Biochemist: What are we starting from?

Structural biologist: A nanobody and its target, methylated-DNA--[protein]-cysteine S-methyltransferase from Methanocella sp. CWC-04. None of these binders has been made or assayed, so structures and outcomes alike are computed.

Biochemist: Here is the target sequence: MVLELEGDVIKKLSFQSEKPNIRRTSSEVVKDLEEYFDTGKIDMSKYRTDLSGLTEFEKRVLKATSDIPPGKTMAYSEVAKAAGNPGAARAVGNVLAKNPFPVIIPCHRVVAKNSIGGFTGDINVKIALLKLEGAIKQ

And the starting nanobody: QVQLQESGGGLVQAGGSLRLSCAASGTIYGLLWAGWYRQAPGKERELVAGILSNGITNYADSVKSRFTISRDNAKNTVYLQMNSLKPEDTAVYYCAALTVDNLNGKYWGQGTQVTVSS

How does it sit?

Structural biologist: I number each chain sequentially, without an antibody scheme. The binder's L32, L52 and L98, one from each CDR, converge on the target's helical F37. Its V100 and L103 cover target V30 and L33, and N54 hydrogen-bonds to the backbone of target D38. On another target helix, N124, V125, A128 and L132 are covered by the binder's L47, W33, L52 and I56. The target's loop residue D122 takes a hydrogen bond from framework Y37 and a salt bridge from K106. This design is our reference until a step improves on it.

Biochemist: What's the verdict on N54→G in CDR2?

Structural biologist: Neutral, with predicted binding about the same. Glycine gives up the hydrogen bond to the backbone of target D38, but the binder's S53 now bonds to D38 and the F37 backbone, which may compensate. The reference keeps N54.

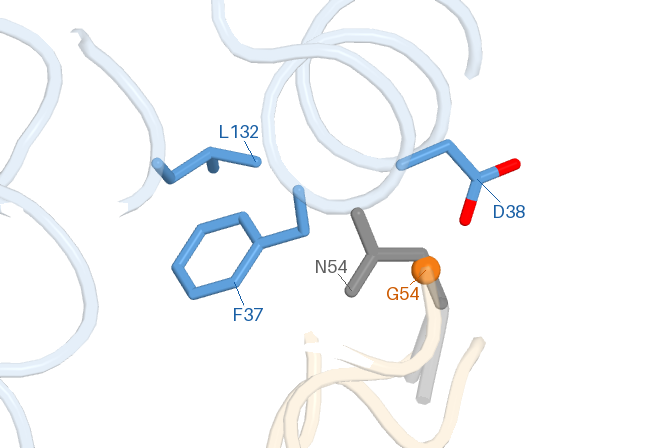
N54→G near target F37, D38 and L132, with the old side chain gray, the new one orange and target residues blue. The close-ups each come from a single predicted structure, whose polar contacts are dashed; a bond that most other predictions lack is treated as absent in the text.

Biochemist: Were the binder to carry S53→L, next door, how would it fare?

Structural biologist: It is predicted to beat the reference. Serine only grazes target F37 and D38, whereas leucine lies against E34 and F37, probably burying more of the aromatic ring. The binder's Y29 also moves from target M1 to V30, and V100 gains target L33. L53 joins the reference.

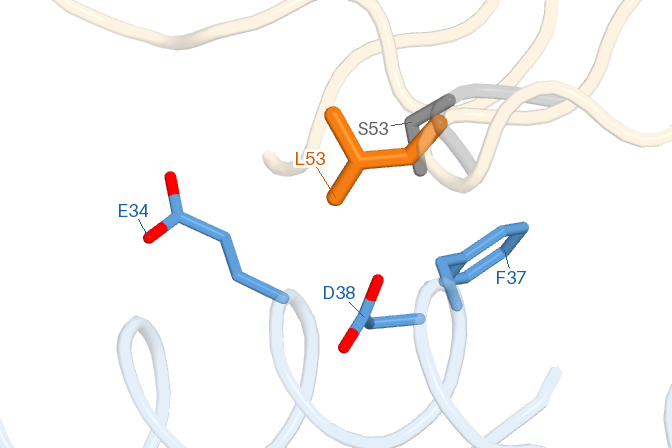
S53→L beside target E34, F37 and D38.

Biochemist: Does L52→I/D101→E/N102→T/Y107→H enhance binding?

Structural biologist: No, it reduces predicted binding, so the reference stands. In CDR2, isoleucine keeps target L132 but trades A128 for F37. The three CDR3 positions, which touched or brushed target M1, lose any lasting contact. Either change could be responsible.

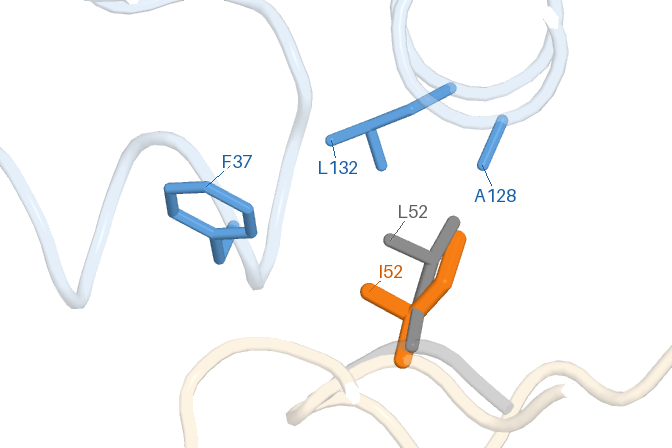
L52→I among target F37, A128 and L132.

Biochemist: What's your reading of L32→Y/L53→H/N54→W/D101→T?

Structural biologist: Very unfavourable: predicted binding is far weaker, and the complex cannot be modelled reliably. The binder's L32, L53 and N54 normally line the target helix at E34, F37 and D38. Three aromatic rings might crowd it, but that is a guess. We drop the set.

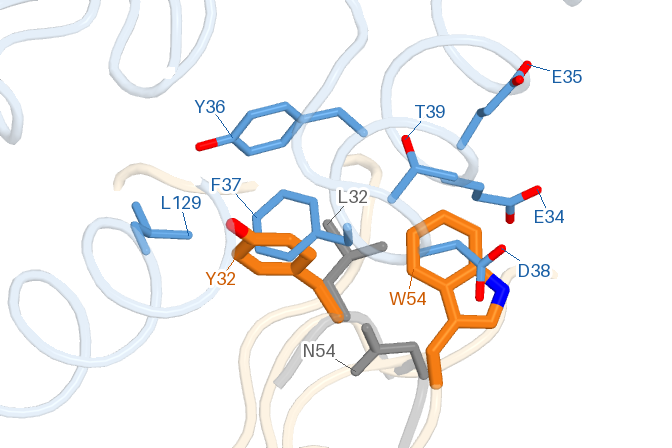
N54→W and L32→Y, laid onto the earlier design's pose, near target E34, F37 and D38.

Biochemist: How would D101→L alone fare?

Structural biologist: Likely on par with the reference, which keeps its aspartate. Either side chain at this CDR3 position rests against target M1, so the charge seems to matter little.

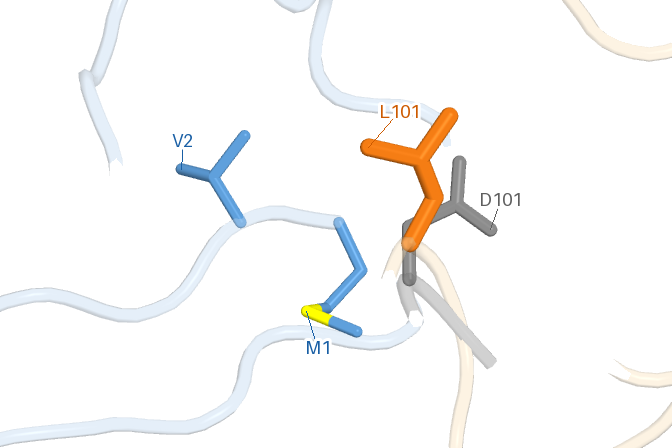
D101→L beside target M1 and V2.

Biochemist: Does L98→V, in CDR3, strengthen binding?

Structural biologist: No, predicted binding falls sharply, and no dependable placement of the binder emerges. Leucine reaches target F37. Valine is also hydrophobic, but shorter and branched nearer the backbone, so I infer that reach and shape matter here. L98 stays.

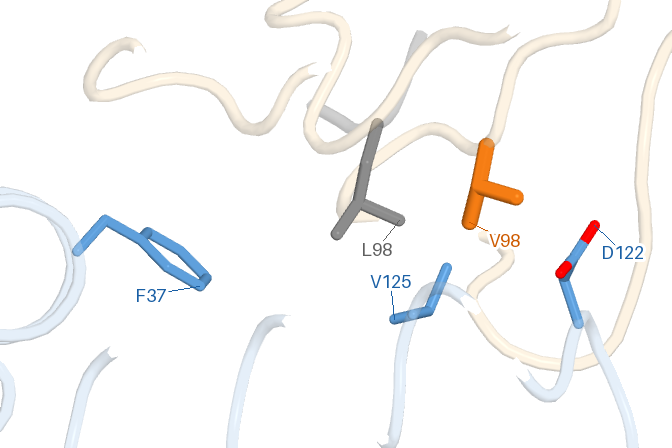
L98→V with target F37, D122 and V125.

Biochemist: And the verdict on D101→G?

Structural biologist: Neutral, with little change in computed binding. Glycine merely skims target M1, S14 and F15, so aspartate's contact with M1 appears dispensable. The reference is unchanged.

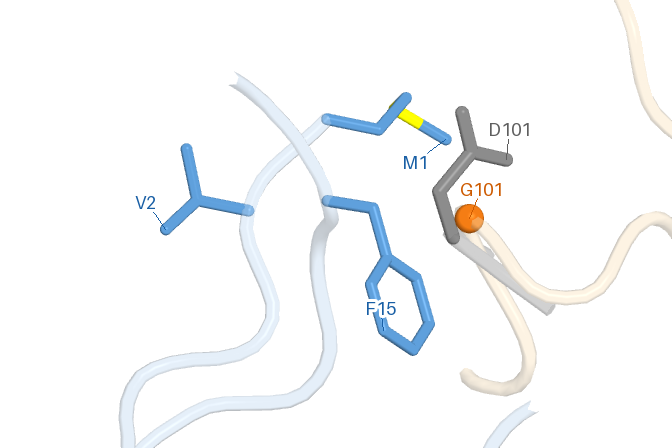
D101→G near target M1, V2 and F15.

Biochemist: Suppose the binder carried G30→S/L52→F/L53→K/L98→I?

Structural biologist: It is expected to do far worse than the reference, and isn't kept. The binder settles differently. F52 spreads over target F37, A128, L129 and L132, and K53 swaps the E34 and F37 contacts for a salt bridge to D38. I98 leaves target F37 for V125, which the binder's W33 loses, while S30 in CDR1 stays marginal. The new contacts apparently don't repay disturbing the cluster around F37, though no single replacement can be blamed.

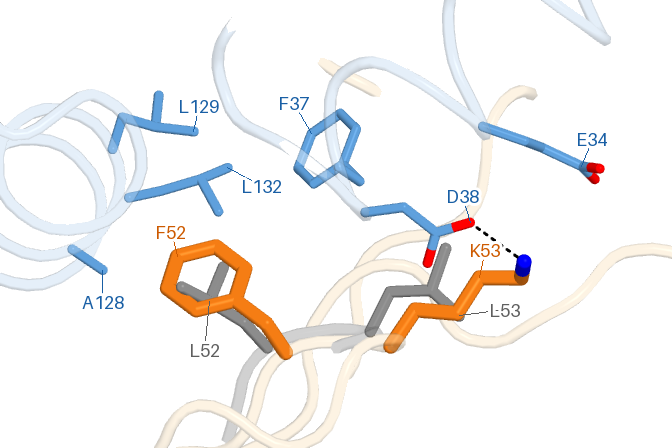
L52→F and L53→K among target E34, F37, D38, A128, L129 and L132.

Biochemist: Does L53→I/L98→R/V100→H/N104→G improve binding?

Structural biologist: No, it greatly reduces predicted binding and leaves the arrangement uncertain. The original residues cover target V30, L33, E34, F37 and P102, a largely nonpolar surface that arginine and histidine would plausibly suit poorly. The reference holds.

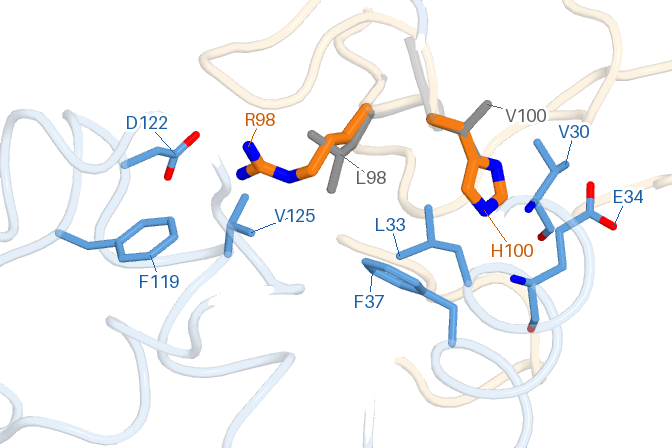
V100→H and L98→R, laid onto the earlier design's pose, near target V30, L33, F37 and D122.

Biochemist: Where does L52→W/V100→F/N104→V/Y107→I come out?

Structural biologist: Far weaker in the prediction, with no trustworthy model of the complex, so we discard it. The binder's L52 normally meets target A128 and L132, and V100 meets V30 and L33. Large rings may not fit against those helices, although the other replacements could contribute.

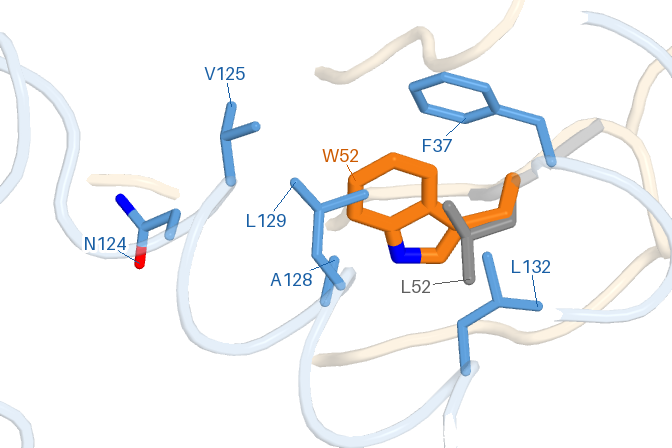
L52→W, laid onto the earlier design's pose, among target F37, A128, L129 and L132.

Biochemist: How would N54→H compare?

Structural biologist: It is predicted to be worse than the reference. Histidine keeps the bond to the backbone of target D38 and adds contact with L132, while the binder's Y37 gains a bond to target N124. The contacts don't explain the loss. N54 remains.

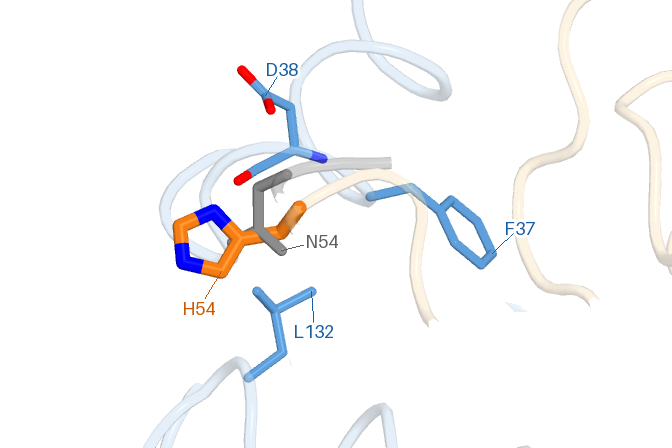
N54→H beside target F37, D38 and L132.

Biochemist: Does N54→T enhance binding?

Structural biologist: No, computed binding is much weaker, and we leave it. Threonine still touches target D38 but lacks the hydrogen bond. Glycine lost that too without penalty, so backbone shape may matter: glycine and asparagine readily adopt turn conformations that suit histidine less and β-branched threonine poorly.

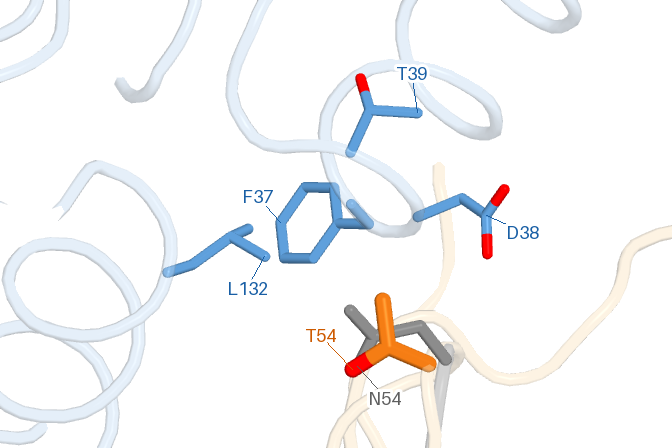
N54→T near target F37, D38, T39 and L132.

Biochemist: What's the call on N104→L in CDR3?

Structural biologist: Neutral, as predicted binding hardly moves. Leucine retains target P102 and adds P100, but covering more of that loop brings no evident return. The reference keeps N104.

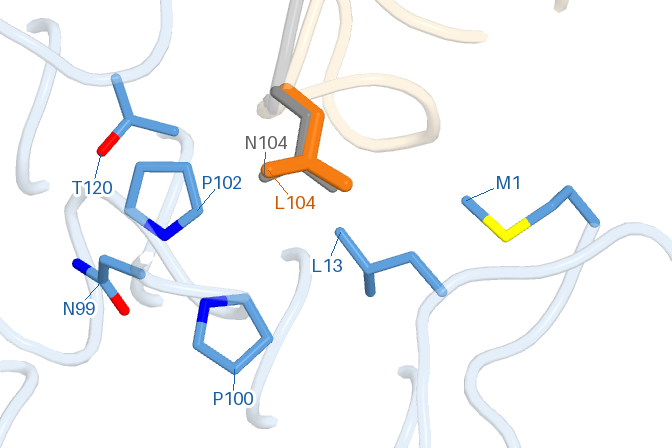
N104→L near target N99, P100 and P102.

Biochemist: Were the binder to carry K106→L, how would it do?

Structural biologist: Better than the reference, by prediction. This CDR3 residue gives up its salt bridge with target D122 yet still lies against it. The binder's W33 gains contact with target N124, and Y37 hydrogen-bonds to N124. Perhaps the salt bridge barely repaid the cost of shedding water, and leucine lets its neighbours settle closer. L106 is carried forward.

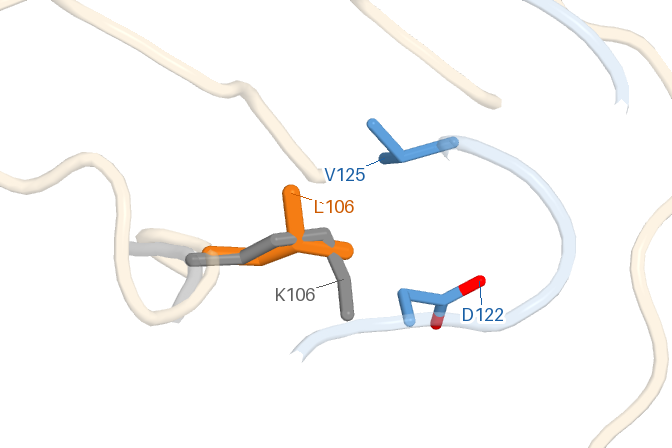
K106→L beside target D122 and V125.

Biochemist: Does W33→Y/N54→G/N58→L/D101→L enhance binding?

Structural biologist: Yes, it enhances predicted binding, and all four enter the reference. In CDR2, N58 only brushed target K131, whereas leucine lies along N124, I127, A128 and K131. G54 makes a main-chain hydrogen bond with target F37, L52 gains L129, and I56 gains L132. Y33 in CDR1 keeps target V125, but both it and Y37 let go of N124, and L101 is peripheral. Leucine's coverage of the helix is an attractive explanation, since the replacements at 54 and 101 were neutral alone earlier, but nothing isolates it.

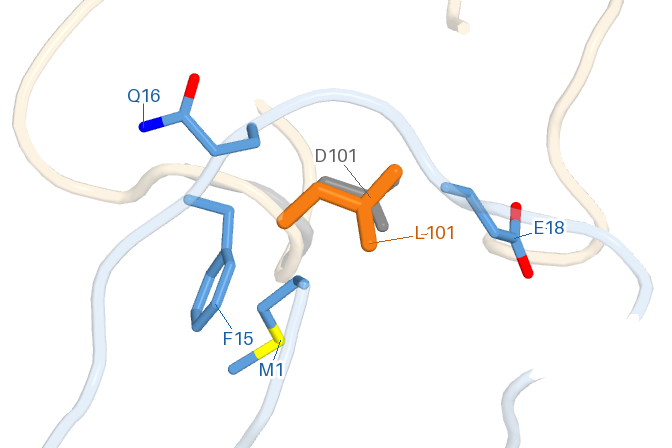
D101→L near target M1, F15, Q16 and E18.

Biochemist: What's the verdict on L32→V/G54→E/T57→S/N102→G?

Structural biologist: Strongly unfavourable, with much weaker modelled binding. V32 keeps target F37 but loses E34, as does the binder's L53. E54 forfeits the main-chain bond and brings a negative charge close to target D38, which should repel it. S57 loses threonine's backbone bond to target K131, while G102 hardly engages. Any of these losses could contribute, and the set is dropped.

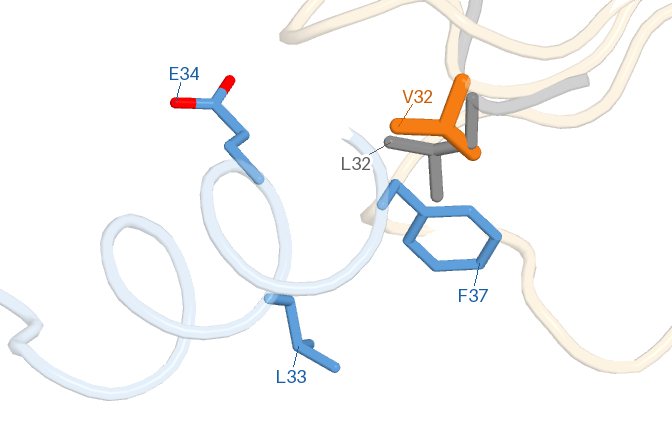
L32→V with target L33, E34 and F37.

Biochemist: How would the binder fare with L101→K?

Structural biologist: Likely level with the reference, which keeps leucine. Leucine skims target M1, S14 and F15, and lysine just grazes V2. That fits a position on the rim, largely indifferent to its side chain.

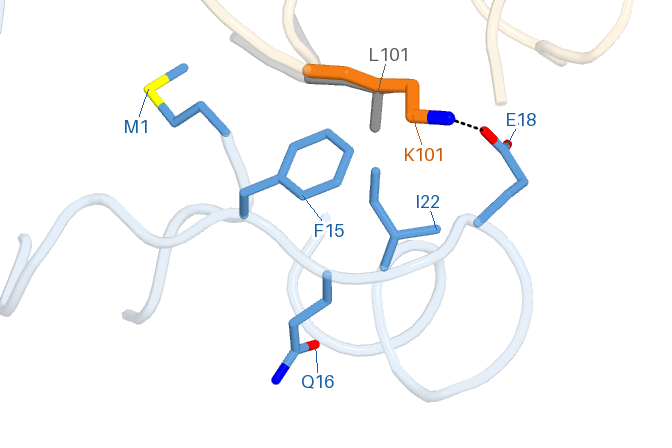
L101→K near target M1, F15, Q16 and E18.

Biochemist: Does Y29→N/L53→R/L58→Y/L101→M strengthen binding?

Structural biologist: No, predicted binding weakens, so it isn't adopted. R53 forms salt bridges with target E34 and D38, N29 bonds to E34, and M101 bonds to the M1 backbone. But Y58 loses leucine's close fit along the helix, the binder's positions 29 and 100 both release target V30, and G54 shifts its bond from F37 to D38. The polar gains seem not to offset the lost nonpolar contact.

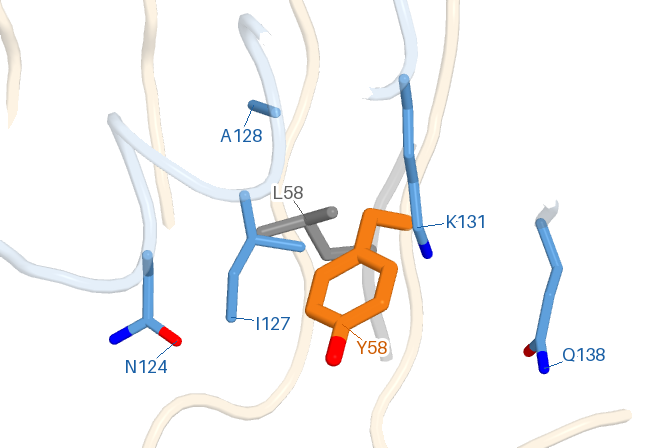
L58→Y near target N124, I127, A128, K131 and Q138.

Biochemist: Which design is best overall?

Structural biologist: The one carrying W33→Y/S53→L/N54→G/N58→L/D101→L/K106→L. It is predicted to bind far better than the start, with a confidently modelled interface.

Its sequence is: QVQLQESGGGLVQAGGSLRLSCAASGTIYGLLYAGWYRQAPGKERELVAGILLGGITLYADSVKSRFTISRDNAKNTVYLQMNSLKPEDTAVYYCAALTVLNLNGLYWGQGTQVTVSS

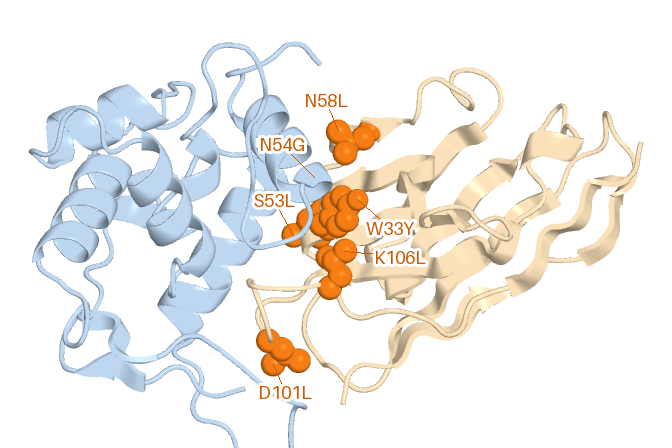
The final complex, with the target pale blue, the binder pale orange and side chains that differ from the start as orange spheres.

Biochemist: So what does this target want from a binder?

Structural biologist: The predictions favor well-fitted aliphatic side chains over two helices. Target F37 is the hub, surrounded by binder leucines 32, 52, 53 and 98, with the clearest evidence for 53 and 98. The binder's Y29, V100 and L103 cover target V30 and L33. On the other helix, Y33 meets target V125, while L52, I56 and L58 span N124 to L132, though their separate contributions are unresolved. Beside target D122, framework Y37 supplies a hydrogen bond, and leucine is preferred to lysine at 106. Binder position 54 favors glycine or asparagine, 101 tolerates varied side chains, and 104 accepts asparagine or leucine.

The predictions argue against valine at 98 and threonine or histidine at 54. Less certainly, because these came in combinations, they disfavor large rings at 32, 52, 58 or 100, an acid facing target D38, and trading the leucine beside target F37 at 53 for salt bridges.